# Editing a nanobody against a STAS/SEC14 domain-containing protein

The target was a STAS/SEC14 domain-containing protein from Gammaproteobacteria: MSFEQHGTYHLWCVDSVLYAELLGTWNKEAALNFSRDFKALAGQFNAPWAHLVYLEEWGLCTPDVIEVIQSLVEWCIENDLRRAAQIYSKSGLKEAFLGRMVVEEFGNFKRAVFDDPINAANWLNQQGFNASTHKPHEM

The starting nanobody, numbered sequentially like the target, was: QLQLVESGGGLVQAGGSMRLSCAASGTIELLTMGWHRQAPGKQRELVAKIGLLTTYYDDSVKGRFTISRDNTKNTVYLQMNSLKVEDTAVYYCAAAKKKDDPPEYWGQGTQVTVSS

In silico complex, binder last:
Amino acid sequence: MSFEQHGTYHLWCVDSVLYAELLGTWNKEAALNFSRDFKALAGQFNAPWAHLVYLEEWGLCTPDVIEVIQSLVEWCIENDLRRAAQIYSKSGLKEAFLGRMVVEEFGNFKRAVFDDPINAANWLNQQGFNASTHKPHEM
Amino acid sequence: QLQLVESGGGLVQAGGSMRLSCAASGTIELLTMGWHRQAPGKQRELVAKIGLLTTYYDDSVKGRFTISRDNTKNTVYLQMNSLKVEDTAVYYCAAAKKKDDPPEYWGQGTQVTVSS
Repeated sequence: MSFEQHGTYHLWCVDSVLYAELLGTWNKEAALNFSRDFKALAGQFNAPWAHLVYLEEWGLCTPDVIEVIQSLVEWCIENDLRRAAQIYSKSGLKEAFLGRMVVEEFGNFKRAVFDDPINAANWLNQQGFNASTHKPHEM
Repeated sequence: QLQLVESGGGLVQAGGSMRLSCAASGTIELLTMGWHRQAPGKQRELVAKIGLLTTYYDDSVKGRFTISRDNTKNTVYLQMNSLKVEDTAVYYCAAAKKKDDPPEYWGQGTQVTVSS
């Protein structure tokens, strides 16, 4: 019997950047759905790409969610993800939690954390990826 | 071409421990490394693999075997504890570009024999 998804997300692509906004406290079903949808979008890239993710409203997750996200991050790096810009206000607990799921650098891949979406987008632009702070699901 | 050379196999009593090593001729940092085994008359089966961030273990070895890597030495290890007679097999080191890809490179194998 499958479990109902708890927590939500928005995913969108513009140019060579895959954007995500993660909301609420997730269960495993939410992570599995996110991973499936993420890979479907990222699989359309034919060249190195970047990721920009809003994490401020993402809650703490169970270990099984962590495992799903770790596998997704690994897949992304294997599939030409070059830059990941993560947006959240740093705290000891949240930073430690998120650090378990990603690496800082690996080959041509690099991660950076920002507390401001404009700085995150600016960094991706400096790295050669055309990024913006526009969210198409918001007016 | 990447070359893989296993070592550390031999004879061990049931309940014992053994550590296998796999030396690679080049960098393994960007590769998924794994151990497979083949008992006489049986198909080669995946035992464990280690990617950039995640590991996988077959249910038959989970909790008893530990895969690890030292990228600075281009070496992969398989620590095998609480060995059973059914663990007797030739153990092969393998490498793949992606975790879900079939291995592209194989070692020649090392024999592990577990006696009762």

All structures and outcomes described here were computed rather than measured.

## Glutamate 29 to leucine and threonine 32 to leucine

In the binder's CDR1 loop, Glu29 rested against target Phe106, and Thr32 grazed target Glu78. According to the prediction, the candidate with two new leucines bound far worse than its parent, the starting design. It had no reliable pose, so contacts could not explain the loss.

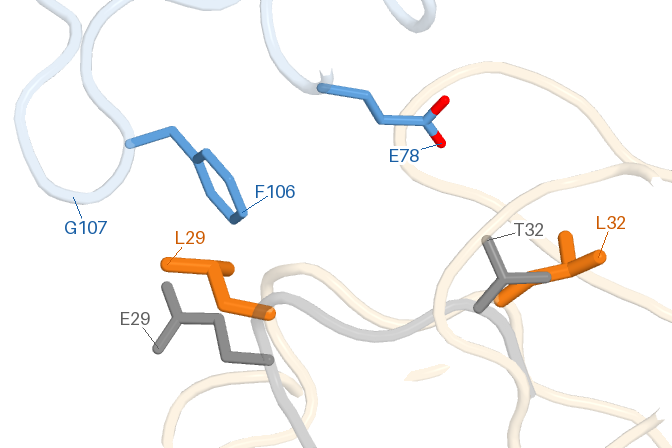
Glutamate 29 to leucine and threonine 32 to leucine, with old side chains gray, new ones orange, and target Glu78 and Phe106 blue. The close-ups each come from a single predicted structure, whose polar contacts are dashed; only those that persist from model to model count as bonds in the text.

## Leucine 52 to valine and threonine 54 to isoleucine

Both CDR2 residues hydrogen-bonded to target Glu74, Leu52 through its backbone and Thr54 through backbone and side chain. Leu52 also lay against target Ile77 and Phe106. The edits greatly reduced predicted binding, and no dependable pose emerged. Valine's shorter reach and isoleucine's lack of a hydroxyl were both plausible causes.

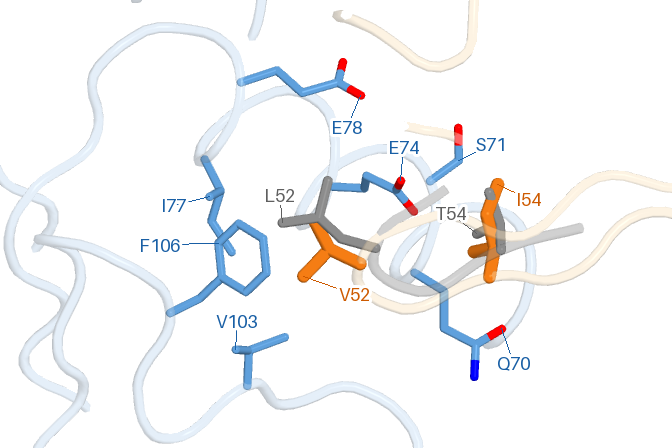
Leucine 52 to valine and threonine 54 to isoleucine, near target Glu74, Ile77 and Phe106.

## Leucine 30 to glutamine and threonine 54 to alanine

Binder Leu30 touched target Phe106, while Thr54 met target Gln70 and Glu74. Taken together, these edits were expected to make binding much weaker. The complex was uncertain, but losing a nonpolar contact and the threonine hydroxyl could each have contributed.

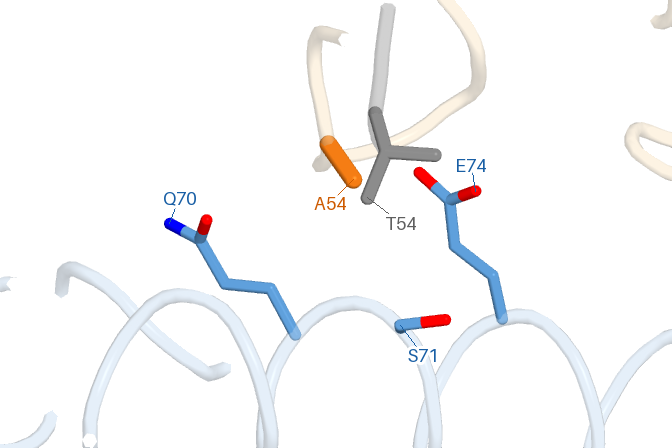
Threonine 54 to alanine, beside target Gln70, Ser71 and Glu74.

## Glutamate 29 to arginine and leucine 53 to tyrosine

Binder Glu29 contacted target Phe106, and Leu53 nestled against target Val73, Glu74 and Val103. The computed effect on binding was strongly unfavorable. Without a trustworthy pose, neither edit could be singled out.

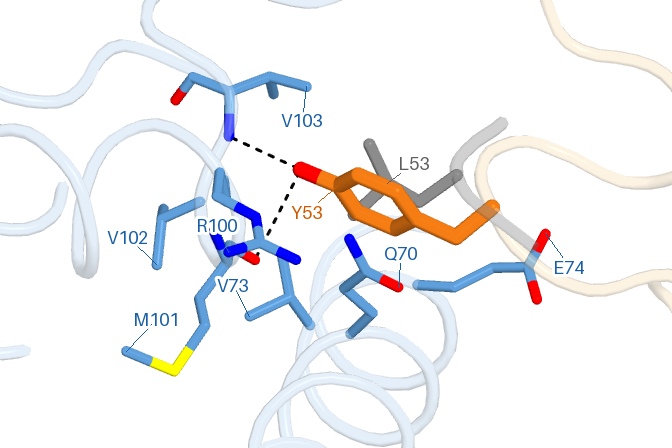
Leucine 53 to tyrosine, among target Val73, Glu74, Met101 and Val103.

## Leucine 30 to isoleucine and lysine 98 to arginine

Binder Leu30 lay on target Phe106, while Lys98, in CDR3, touched target Glu78 and hydrogen-bonded to Asn79. In the prediction, this candidate bound worse than the parent. Ile30 and Arg98 kept the packing, but the bond to Asn79 disappeared, perhaps because arginine's broad, flat tip fitted differently from lysine's amine.

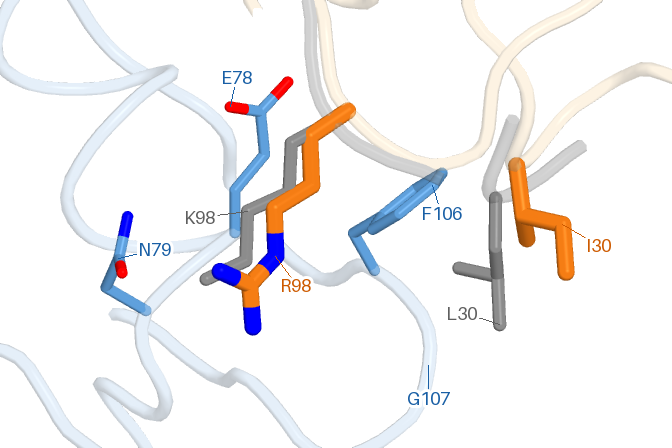
Leucine 30 to isoleucine and lysine 98 to arginine, with target Glu78, Asn79 and Phe106.

## Glutamate 29 to histidine and leucine 30 to tyrosine

Both original binder residues leaned on target Phe106. Replacing them with rings reduced modelled binding. His29 and Tyr30 still reached Phe106, so the contacts offered no clear explanation.

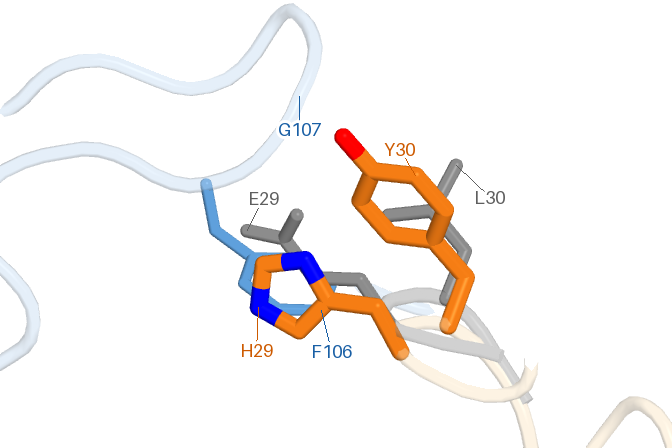
Glutamate 29 to histidine and leucine 30 to tyrosine, beside target Phe106 and Gly107.

## Isoleucine 28 to aspartate and glutamate 29 to arginine

Binder Ile28 had no lasting contact with the target, while Glu29 touched target Phe106. With both edits, the candidate was expected to bind more tightly, and it became the parent.

Arg29 stayed on Phe106 and added a hydrogen bond to the backbone of target Ile77. Binder Leu31 took over from Leu30 against Phe106 and also met target Glu78, while Leu52 reached target Val103. A positive side chain at position 29 may have suited this acidic surface better than glutamate, although Asp28 could have helped by reshaping the loop.

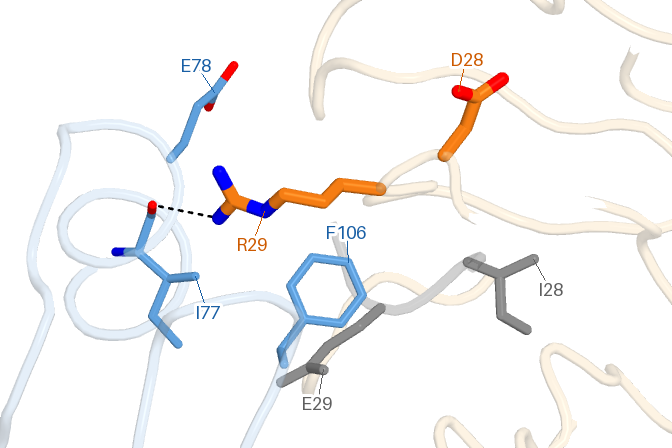
Isoleucine 28 to aspartate and glutamate 29 to arginine near target Ile77, Glu78 and Phe106, with the old binder laid onto the new pose.

## Leucine 31 to tryptophan and leucine 53 to tryptophan

In the new parent, Leu31 touched target Glu78 and Phe106, and Leu53 met target Gln70, Val73, Met101 and Val103. The predicted effect of two tryptophans was unfavorable. Both reached more target residues, but binder Leu52 lost its backbone bond to target Glu74 and its contact with Ile77. The large rings probably displaced CDR2.

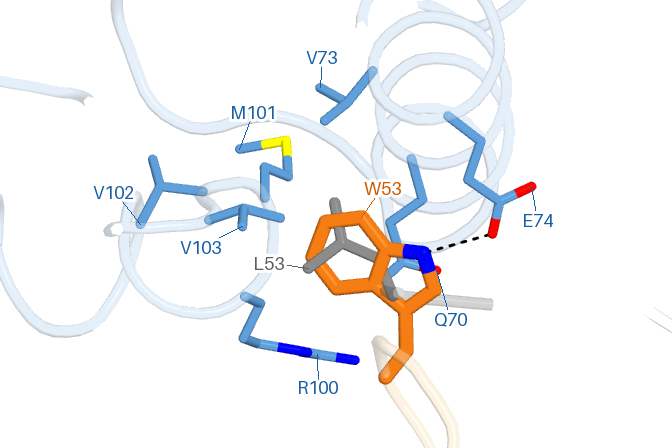
Leucine 53 to tryptophan, among target Val73, Glu74, Met101 and Val103.

## Leucine 31 to lysine and glycine 51 to tyrosine

Binder Leu31 sat against target Glu78 and Phe106, and Gly51 only brushed target Glu74. According to the prediction, this candidate bound far worse. Lys31 formed a salt bridge and Tyr51 a hydrogen bond with Glu78, yet binder Arg29 and Leu52 lost their hydrogen bonds to the target. Crowding where glycine had left room may have outweighed the new polar contacts.

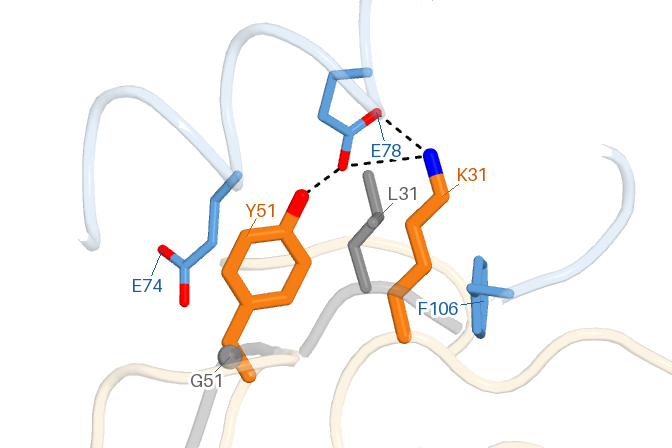
Leucine 31 to lysine and glycine 51 to tyrosine, with target Glu74, Glu78 and Phe106.

## Arginine 29 to asparagine and lysine 98 to arginine

Binder Arg29 bonded to the backbone of target Ile77 and touched Phe106, while Lys98 now only skimmed target Glu78. The edits did essentially nothing to predicted binding, and the parent was retained. Asn29 kept only the Phe106 contact, whereas Arg98 gained a salt bridge to Glu78, so loss and gain may have cancelled.

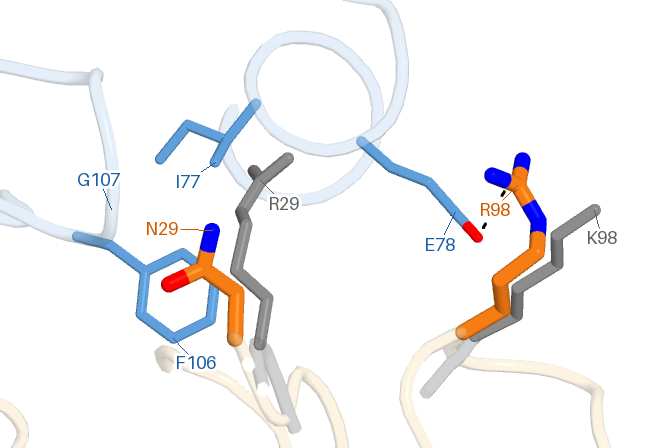
Arginine 29 to asparagine and lysine 98 to arginine, near target Ile77, Glu78 and Phe106.

## Arginine 29 to isoleucine and leucine 31 to isoleucine

Both binder residues contacted target Phe106, with Arg29 also bonding to target Ile77 and Leu31 touching target Glu78. As a pair, the isoleucines were expected to loosen binding. They preserved the Phe106 contacts but gave up the other two, which may explain the decline.

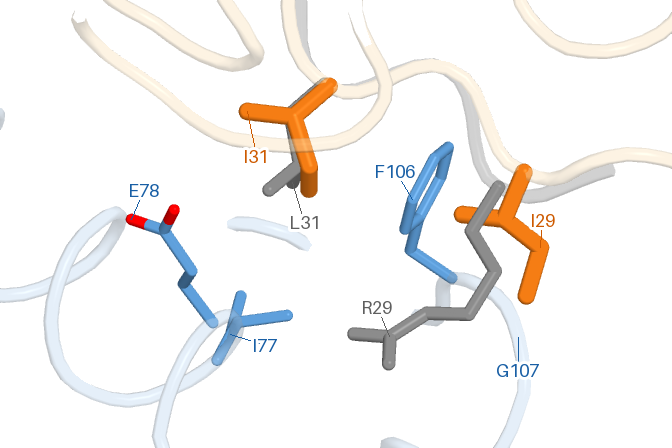
Arginine 29 to isoleucine and leucine 31 to isoleucine, beside target Ile77, Glu78 and Phe106.

## Leucine 52 to phenylalanine and leucine 53 to glycine

Between them, these binder leucines covered the target's hydrophobic patch of Val73, Ile77, Met101, Val103 and Phe106. The computed effect on binding was severely unfavorable, and the binder could not be placed reliably. Enlarging one side chain while removing its neighbor probably spoiled the fit.

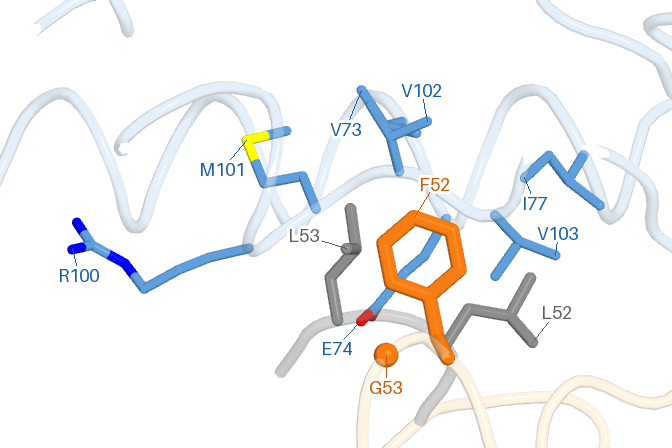
Leucine 52 to phenylalanine and leucine 53 to glycine, among target Val73, Ile77, Met101 and Val103.

## Leucine 31 to arginine and threonine 54 to asparagine

Binder Leu31 lay against target Glu78 and Phe106, and Thr54 hydrogen-bonded to target Glu74. As modelled, the candidate bound far worse than the parent and had no convincing pose. Asparagine, though polar, may not have reproduced threonine's geometry, but the charge at position 31 could equally have mattered.

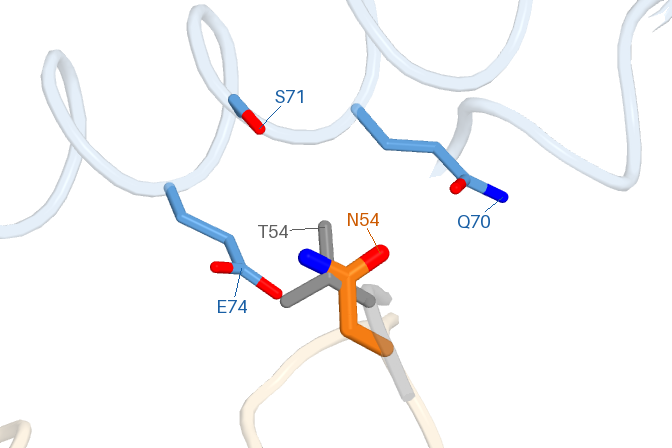
Threonine 54 to asparagine, beside target Gln70, Ser71 and Glu74.

## Leucine 53 to serine and threonine 54 to isoleucine

Binder Leu53 occupied the hydrophobic patch, and Thr54 offered its hydroxyl to target Glu74. These edits sharply reduced predicted binding. Both backbone bonds to Glu74 survived, but Ser53 lost all the leucine's packing and Ile54 made no side-chain hydrogen bond. Backbone bonding was apparently not enough.

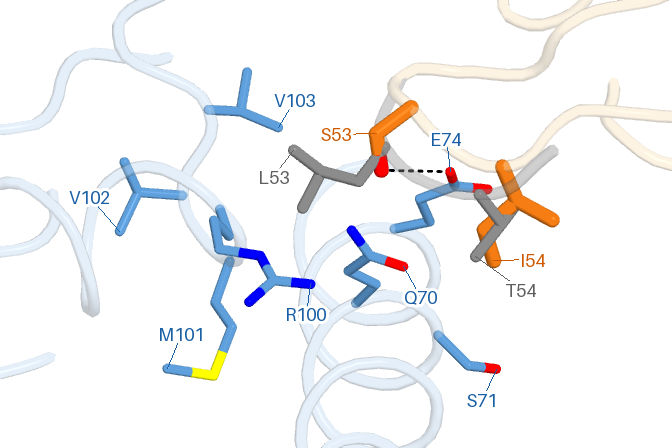
Leucine 53 to serine and threonine 54 to isoleucine, with target Gln70, Glu74, Met101 and Val103.

## Arginine 29 to isoleucine and leucine 53 to isoleucine

Binder Arg29 engaged target Ile77 and Phe106, while Leu53 met target Gln70, Val73, Met101 and Val103. Together, the edits were expected to weaken binding. Ile53 kept the leucine's partners, but Ile29 could not bond to Ile77. Either that loss or isoleucine's different branching at position 53 could have been responsible.

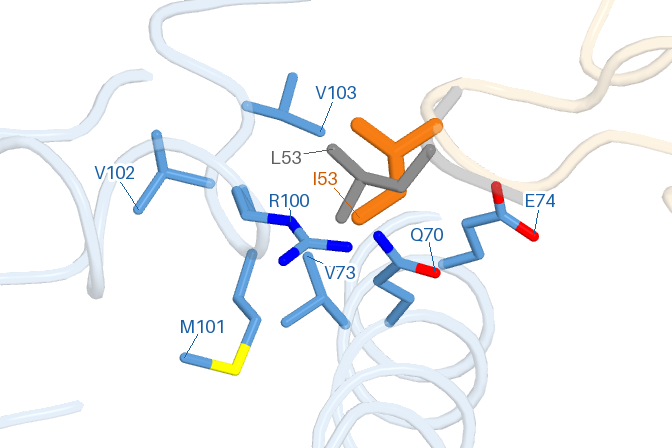
Leucine 53 to isoleucine, among target Gln70, Val73, Met101 and Val103.

## Leucine 31 to alanine and leucine 52 to lysine

Both binder leucines touched target Phe106, and Leu52 also rested on target Ile77 and Val103. The predicted effect on binding was heavily unfavorable, with no well-defined pose. Lysine would have brought a charge into nonpolar surroundings, a likely cost, though alanine's share was unknown.

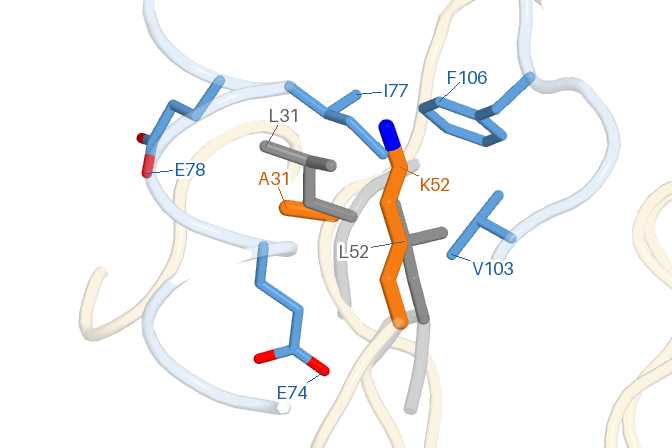
Leucine 31 to alanine and leucine 52 to lysine, laid onto the parent's pose near target Ile77, Val103 and Phe106.

## Leucine 31 to proline and threonine 32 to alanine

Binder Leu31 contacted target Glu78 and Phe106, whereas Thr32 had no persistent target partner. According to the prediction, this candidate bound better, and it became the parent.

Pro31 kept the Phe106 contact. Binder Lys98 regained its packing against Glu78 and its hydrogen bond to target Asn79, although Arg29 lost its bond to target Ile77. Proline restricts the backbone and may have steadied CDR1 in a useful shape, but its contribution could not be separated from that of Ala32.

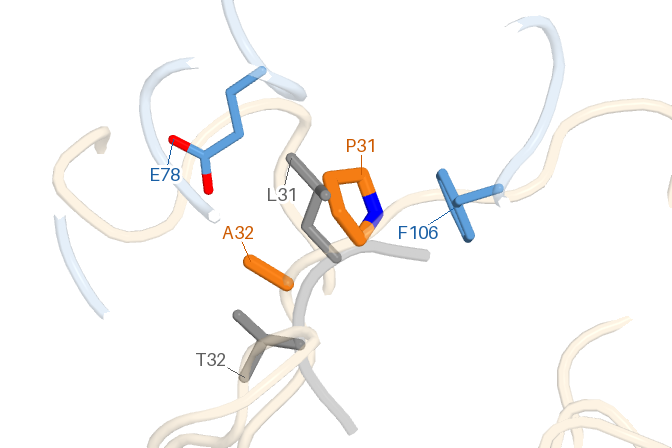
Leucine 31 to proline and threonine 32 to alanine, near target Glu78 and Phe106.

## Alanine 96 to leucine and glutamate 104 to aspartate

Neither of these CDR3 residues touched the target consistently. The edits improved predicted binding and were kept. Leu96 and Asp104 made no lasting target contact either, so any explanation, such as better support for the loop, remained conjecture.

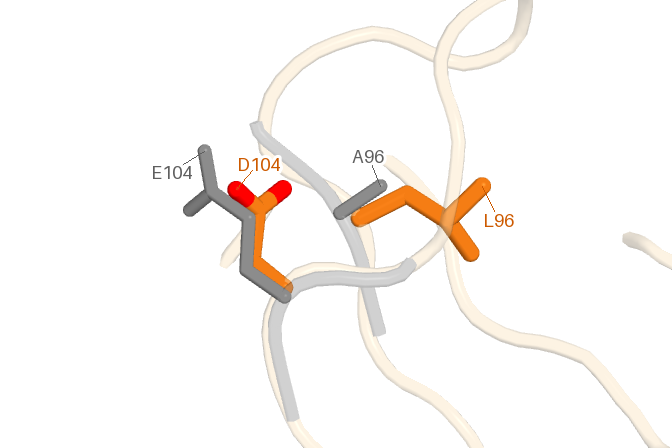
Alanine 96 to leucine and glutamate 104 to aspartate, with no target residue near enough to draw.

## The resulting design and the target's preferences

The last candidate was the best overall and was predicted to bind far better than the start. It carried Asp28, Arg29, Pro31, Ala32, Leu96 and Asp104: QLQLVESGGGLVQAGGSMRLSCAASGTDRLPAMGWHRQAPGKQRELVAKIGLLTTYYDDSVKGRFTISRDNTKNTVYLQMNSLKVEDTAVYYCAALKKKDDPPDYWGQGTQVTVSS

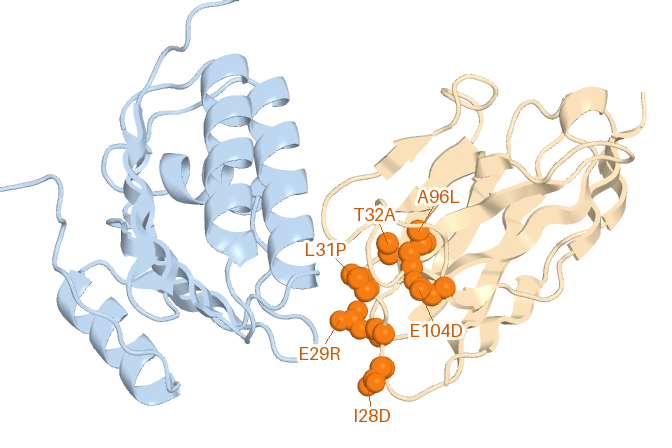
The final complex, with the target pale blue, the binder pale orange and side chains that differ from the start as orange spheres.

The predictions favored an unchanged CDR2 core. Binder Leu52 and Leu53 supplied medium-sized aliphatic side chains for target Val73, Ile77, Met101, Val103 and Phe106. The backbone of binder positions 52 to 54 and the small hydroxyl-bearing side chain of Thr54 held target Glu74. Every candidate that replaced Leu52 or Thr54 fared far worse, although each carried a second edit.

Around that core, the predictions favored positive side chains near the target's acidic helix. Binder Lys99 formed a salt bridge with target Glu74 and a backbone bond to Glu78, while Lys98 touched target Glu78 and bonded to Asn79. Binder Arg29 and the compact Pro31 covered target Phe106, and the arginine's earlier hydrogen bond was absent from the best design.

The predictions disfavored candidates that put aromatic rings at binder positions 51 to 53, a charge at 52, or a tiny residue at 53, and extra contacts did not compensate when Leu52 lost its bond to target Glu74. They favored keeping that core intact while adjusting CDR1 and CDR3, including positions with no steady contact of their own.